The site on this RES domain-containing protein from Bacteroidota posed a problem of mixed chemistry. Aromatic rings and a methionine lay among charged side chains and several glycines, which leave the main chain exposed. A binder to such a surface has to cover nonpolar groups while replacing the hydrogen bonds that polar groups would otherwise make with water.

Target sequence: MDVFRISNCKFIDDLSGTGAAMYGGRWNSIGVHAVYTAGSGSLAMLESLVHFGGRIVGDYCQLALEIPDGLIQELKEESLPANWRESPPPDQLRYFGDQFISEGKFLALRLPSVLVPKEYNFLINPKHPDLNRLRVLVKSKIKFDDRLMKKGE

Starting minibinder, 68 residues: MNFTEKEKEILRKLKEEFLKKWYPDKEADDVSNEEFFEMLYEYSGPPDEKPDEEIKKSLRELIEVAQQ

Modelled complex:
């Protein structure tokens, strides 16, 4: 399974999950290390645009990773609270990622995207013993097209 | 966003770990809240799924908590 991460190029090789631990995220509590990735390059760009808003600063890179099959746990959308798509997300969602990390059974958790129905993001456990089975496919510089960003504001 | 005392302690530890890894010549007490906010913004951006202004408030609160 190919997954995609976009970040400032300075940090693109960092799979420690420290950034997610600092703030928590939709799917993890503060202090829980996790690496957020998307199921496609286009979804990764969209997630990044929403995440950074109108503030894309510096050089951005894309990392494409291969997750071996059989190491992915799937979270069924039917198991989520009815308001899981809200922004800000209900705090309850953090416990799904926290439990996945704490259990340590799978390398990645497949999660539904709030932005694109029937597309998925993948939460990687940076402390999983099989982390070294992630294969880097591509690392490249990217640019966000100016038409994707609101000018003059 | 409200933070428990446990969350505040975790945030202080994260600031120390972050600076140790990426800015090893800097001490946590020598980095202003605003400077640390810019470092974090470059590192991972704000928390997912929030309007920019709300995200900025959350980051400022987290930084202030981490430095207390």
């Amino acid at each position: 399974m190919d997954v995609f991460r976009i970040s400032n190029c300075k940090f693109i090789d960092d799979l420690s999950g420290t950034g997610a631990a600092m703030y928590g995220g939709r799917w993890n509590s503060i202090g829980v290390h996790a690496v957020y990735t998307a199921g496609s390059g286009s979804l990764a760009m969209l997630e990044s645009l929403v995440h950074f808003g109108g503030r894309i600063v510096g050089d951005y890179c894309q990392l494409a990773l291969e997750i071996p099959d059989g190491l992915i746990q799937e979270l069924k959308e039917e198991s989520l609270p009815a308001n899981w798509r809200e922004s800000p997300p209900p705090d309850q969602l953090r416990y799904f990622g926290d439990q996945f990390i704490s259990e340590g059974k799978f390398l990645a958790l497949r999660l539904p995207s709030v932005l694109v129905p029937k597309e998925y993001n993948f939460l990687i456990n940076p402390k999983h013993p099989d982390l070294n089975r992630l294969r880097v496919l591509v690392k490249s510089k990217i640019k966000f097209d100016d038409r994707l960003m609101k000018k003059g504001e | 966003m409200n933070f428990t005392e446990k969350e505040k302690e975790i945030l202080r530890k994260l600031k120390e770990e972050f600076l140790k890894k990426w800015y090893p010549d800097k001490e946590a007490d020598d980095v202003s809240n605003e400077e640390f906010f810019e470092m974090l913004y470059e590192y991972s951006g704000p928390p997912d799924e929030k309007p920019d202004e709300e995200i900025k408030k959350s980051l400022r609160e987290l930084i202030e908590v981490a430095q207390q």

All structures and effects on binding were computed from a model's assessment of the predicted interface, not measured. Each mutant was built from, and compared with, the best design so far, called the incumbent.

In the starting design, the binder's first helix lay against target Phe11, Asp14, Met22 and Ile30. Its second helix reached target Gly19, Met22 and Tyr23, among other residues, and the loop that followed ran past target His51.

## Mutant 1: F3Y/P47K

F3Y/P47K gave essentially no change in predicted binding. In a loop near the binder's N-terminus, Tyr3 rested against target Ile30 as phenylalanine had. In the loop after the second helix, Lys47 exchanged the proline's contact with target Tyr23 for a main-chain hydrogen bond with target Val57, while binder Glu38 lost its salt bridge to target Arg55. Gains and losses may have cancelled, and neither change was kept.

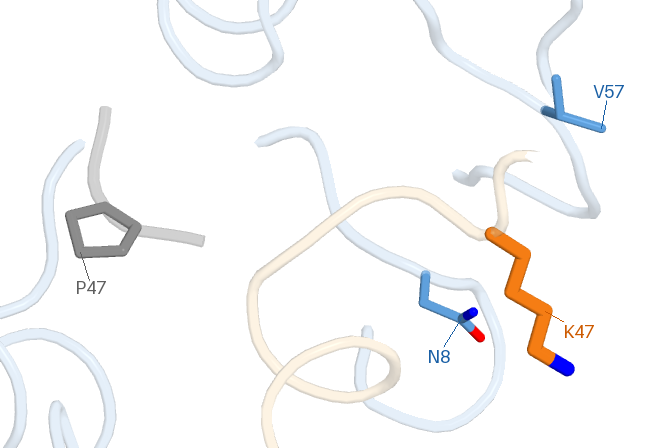
P47K, with the old binder laid onto the new pose, showing the old side chain in gray, the new one in orange and target Asn8 and Val57 in blue. Only one of the repeated predictions is pictured each time, with dashes for its possible hydrogen bonds; the discussion ignores those that don't recur across predictions.

## Mutant 2: P47G/D48Y

P47G/D48Y was predicted to leave the binder holding the target more tightly. Loop residue Asp48 had only grazed target His51, whereas Tyr48 lay against target Gly25, Arg26 and Pro89 and hydrogen-bonded to Arg94. Gly47 gave up the proline's contact with target Tyr23 but bonded to His51 through its backbone. The binder shifted, gaining contacts at target Lys10 and Phe11 and losing some at Ile30. Glycine's flexibility may have helped seat the ring, but neither change was tested alone. The pair became the incumbent.

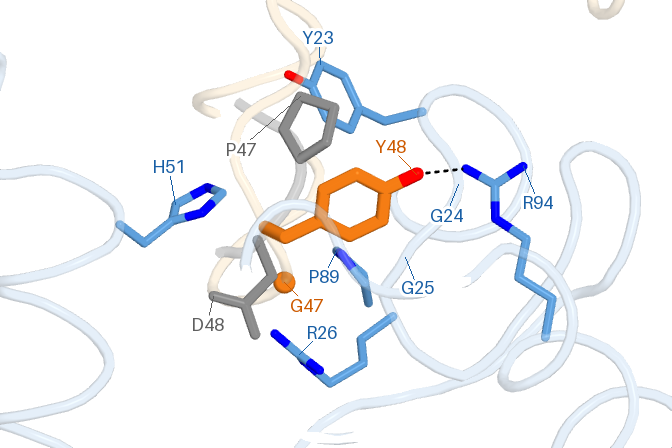
P47G/D48Y with target Tyr23, Gly25, Arg26, His51, Pro89 and Arg94.

## Mutant 3: Y41E

Under Y41E, modelled binding was impaired. Tyr41, in the binder's second helix, had touched target Tyr23 and His51 and formed hydrogen bonds with the histidine. With glutamate, the binder could not be placed reliably, so its new contacts were unknown. A small charged group presumably could not replace a ring that supplied both packing and polar bonding. Tyr41 was retained.

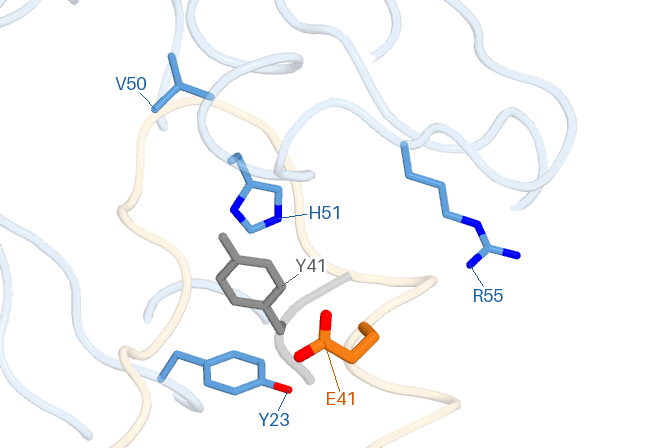
Y41E with target Tyr23, Val50, His51 and Arg55.

## Mutant 4: Y48E

Y48E made a worse predicted binder. Glutamate lost the loop tyrosine's contacts with target Gly25, Arg26, Pro89 and Arg94, and merely brushed Gly19, Ala20 and His51. The binder moved, and its Phe37 and Tyr41 parted from target Tyr23. Although this patch of the target carried arginines, a negative charge apparently could not substitute for tyrosine. The change was dropped.

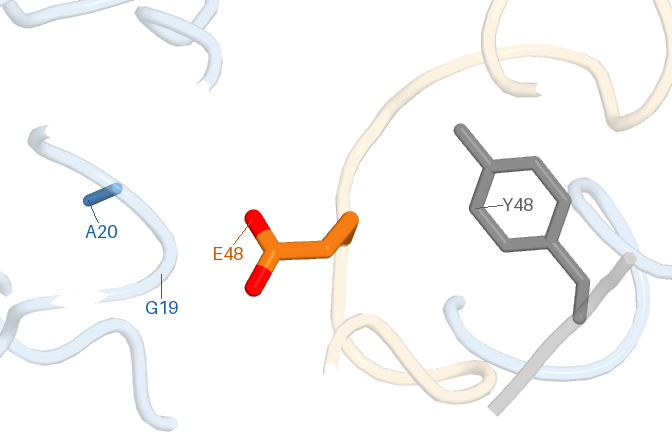
Y48E with target Gly19 and Ala20, the old binder laid onto the new pose.

## Mutant 5: Y48F

Y48F was predicted to loosen the binder's hold. Phenylalanine lacks the hydroxyl that had bonded to target Arg94, and the ring also left Gly25, Arg26 and Pro89, making only marginal contact with target Tyr36 and Glu47 in a shifted pose. Together with the glutamate result, this suggested that the position needed the ring and its hydroxyl together. Tyr48 stayed.

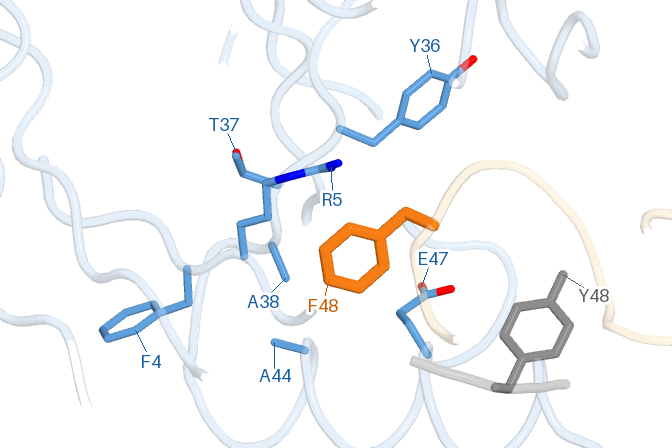
Y48F with target residues including Tyr36 and Glu47, the old binder laid onto the new pose.

## Mutant 6: L40W

Computed binding was weakened under L40W. Leu40, in the second helix, had rested on target Met22. Tryptophan kept that contact, reached target Tyr23 and hydrogen-bonded to the backbone of Gly19. However, the pose changed: binder Phe37 and Tyr41 lost target Tyr23, and the binder's own Tyr23 lost target Phe11. The bulky indole seemed to gain its contacts at the expense of other aromatic residues, and leucine was kept.

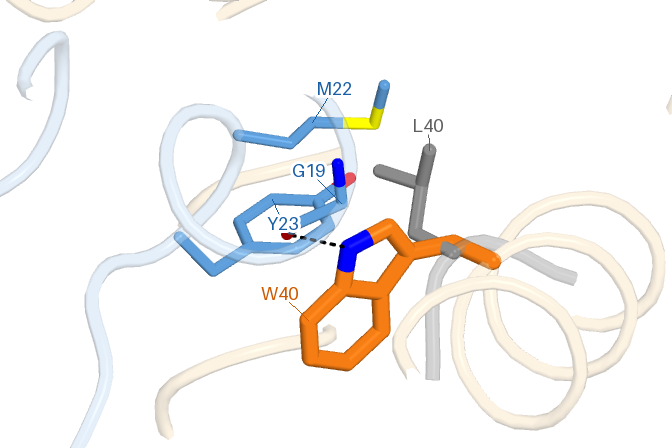
L40W with target Gly19, Met22 and Tyr23.

## Mutant 7: G45L

G45L yielded a poorer binder in the prediction. Gly45, just beyond the second helix, had bonded to target His51 through its backbone. Leucine instead lay against target His51 and Phe52, and as the binder shifted, Tyr41 and Gly47 also lost hydrogen bonds to that histidine. The loop may have needed glycine's small size or conformational freedom. The incumbent stood.

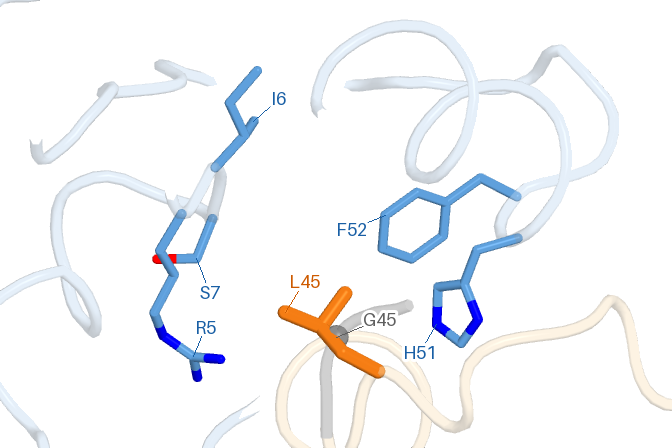
G45L with target Arg5, Ile6, Ser7, His51 and Phe52.

## Mutant 8: P46S

P46S was predicted to leave the binder gripping the target far more tightly. Pro46 had sat against target Glu47, His51 and Phe52, whereas serine hydrogen-bonded to the backbone of target Gly24 and touched Tyr36. Binder Tyr48 gained a backbone hydrogen bond to target Tyr23 and a contact with Pro88, while leaving Arg26. Binder Phe18 lost target Met22, and binder Gly45 lost its bond to target His51. Removing the rigid proline ring probably let the loop fit the target's exposed main chain more closely. This mutant became the incumbent.

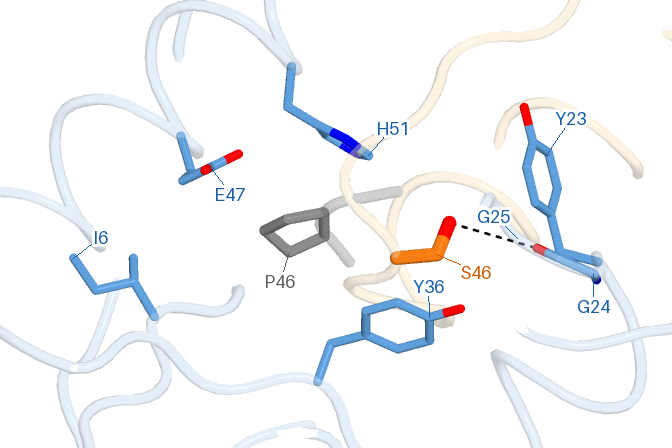
P46S with target Tyr23, Gly24, Tyr36, Glu47 and His51.

## Mutant 9: L40D

Under L40D, predicted binding was severely impaired. In the new incumbent, Leu40 touched both target Met22 and Tyr23, but with aspartate no dependable pose emerged. A likely cause was the cost of stripping water from a carboxylate beside these largely nonpolar side chains, and aspartate is also a poor helix former. The change was discarded.

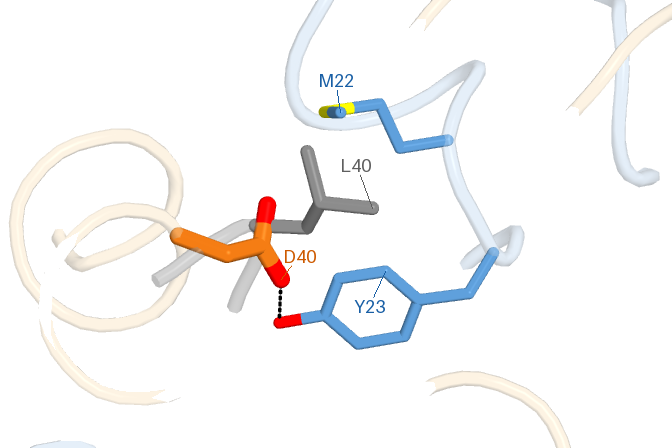
L40D with target Met22 and Tyr23.

## Mutant 10: P51N

P51N produced a better predicted binder. Neither proline nor asparagine at this loop position made a persistent contact with the target, and the only gain was between Glu54, in the binder's third helix, and target Pro88. The contacts did not fully explain the result, although a freer loop may have helped that helix settle. The change was carried forward.

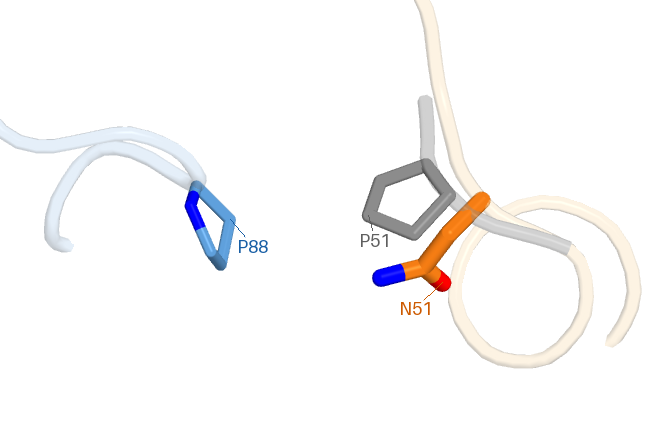
P51N with target Pro88.

## Mutant 11: E49R

E49R was expected to leave the binder attached about as tightly as before. Loop residue Glu49 had scarcely reached target Tyr23, while arginine formed a hydrogen bond to the backbone of target His51. Binder Glu42, however, lost its hydrogen bond to target Asn8, which may have offset the gain. The incumbent was unchanged.

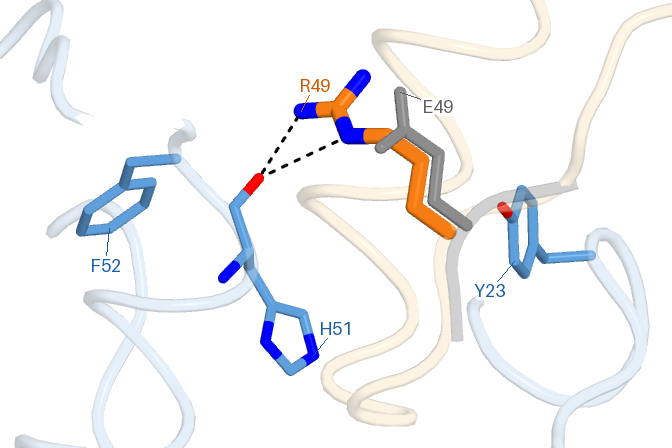
E49R with target Tyr23, His51 and Phe52.

## Mutant 12: Y43E

Modelled binding was greatly weakened under Y43E. Tyr43, in the second helix, had nestled among target Phe11, Asp14, Thr18 and Gly19 and hydrogen-bonded to Asp14. Glutamate still touched Phe11 and bonded to the Gly19 backbone, but it brought a negative charge close to Asp14. Repulsion probably compounded the loss of the ring, and tyrosine was retained.

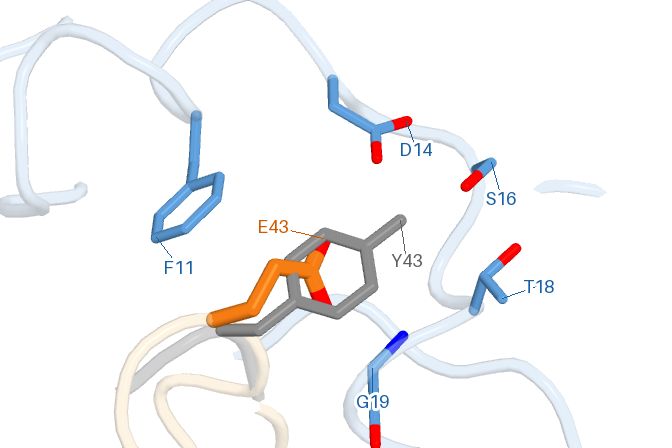
Y43E with target Phe11, Asp14, Thr18 and Gly19.

## Mutant 13: K56E

K56E brought no appreciable change in computed binding. Neither lysine nor glutamate at this third-helix position had a lasting contact with the target, which probably explained why reversing the charge was tolerated. The change was not adopted.

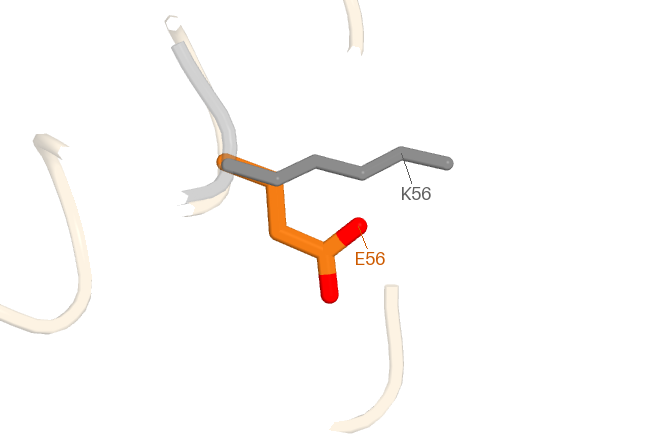
K56E, with no target residue close enough to be drawn.

## Mutant 14: L40K

L40K was predicted to leave the binder holding on far less tightly. Lysine kept the leucine's contact with target Tyr23 but lost Met22. In the shifted pose, binder Glu38 formed a salt bridge with target Arg55, but binder Trp22 left target Asp14, and binder Phe37 and Tyr41 left target Tyr23. Both charges and a large ring had now fared worse at position 40, suggesting a need for a nonpolar side chain of moderate size. Leu40 remained.

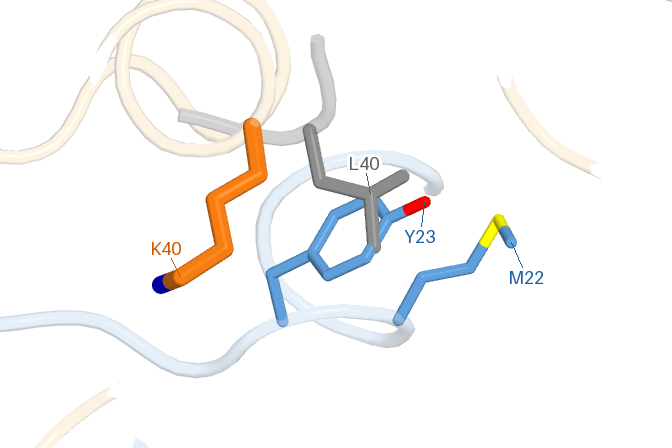
L40K with target Met22 and Tyr23.

## Mutant 15: W22M

Under W22M, predicted binding was reduced. Trp22, in the binder's first helix, had spanned target Lys10, Phe11 and Asp14, with a backbone hydrogen bond to Lys10. Methionine preserved only the Phe11 contact. Being nonpolar was apparently not enough without the breadth of the indole, and tryptophan was kept.

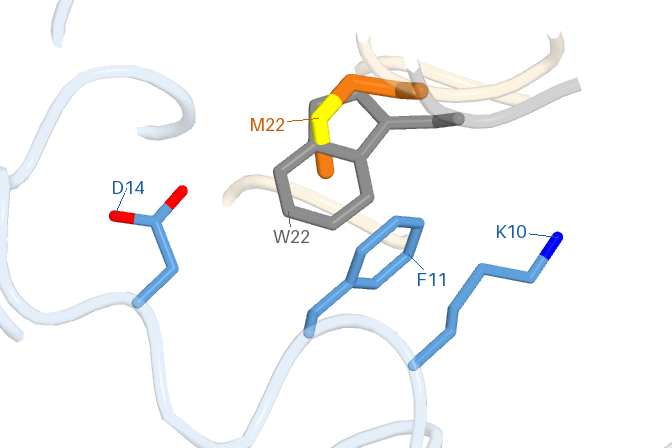
W22M with target Lys10, Phe11 and Asp14.

## Mutant 16: Y43H

Y43H gave a worse binder in the model. Histidine kept the tyrosine's hydrogen bond to target Asp14 and its contacts with Phe11 and Gly19, but no longer packed against Asp14 or Thr18. The penalty was milder than with glutamate, consistent with a smaller ring that preserved the bond but filled less of the site. The incumbent was retained.

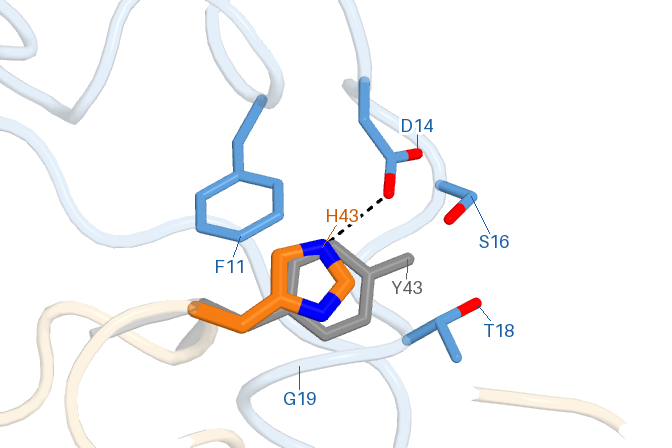
Y43H with target Phe11, Asp14, Thr18 and Gly19.

## The resulting design

The best design carried P46S/P47G/D48Y/P51N. Its interface was modelled with confidence, and it was predicted to bind far better than the starting design.

Final sequence: MNFTEKEKEILRKLKEEFLKKWYPDKEADDVSNEEFFEMLYEYSGSGYEKNDEEIKKSLRELIEVAQQ

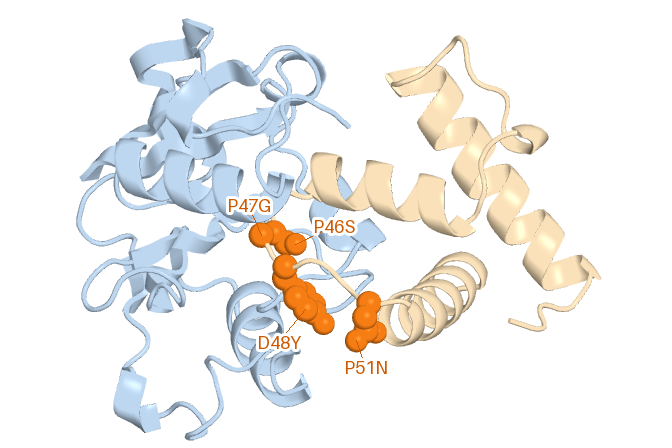
The whole final complex, with the target in pale blue, the binder in pale orange and the side chains that differ from the start as orange spheres.

The predictions favored an interface carried by aromatic and nonpolar residues in the binder's first two helices. Trp22 supplied a broad ring over target Lys10, Phe11 and Asp14, and Leu40 a medium-sized nonpolar group against target Met22 and Tyr23. Tyr41 and Tyr43 combined ring contacts with hydrogen bonds, to target His51 and Asp14 respectively.

In the binder's following loop, the predictions favored glycine at 45, small polar residues over proline at 46 and 51, and Gly47 together with Tyr48. Tyrosine outperformed phenylalanine and glutamate at 48 in an earlier incumbent. In the final model it lay against target Gly25 and Pro89, and Ser46 against target Tyr36, although their earlier hydrogen bonds to target Arg94 and Gly24 were no longer evident.

Charge reversals at binder positions 49 and 56 made little predicted difference. The predictions disfavored extra bulk at 40 or 45, smaller side chains at 22 or 43, and glutamate in place of the tyrosines tested. They disfavored most strongly a charge of either sign at 40 and a negative charge at 43, facing target Asp14.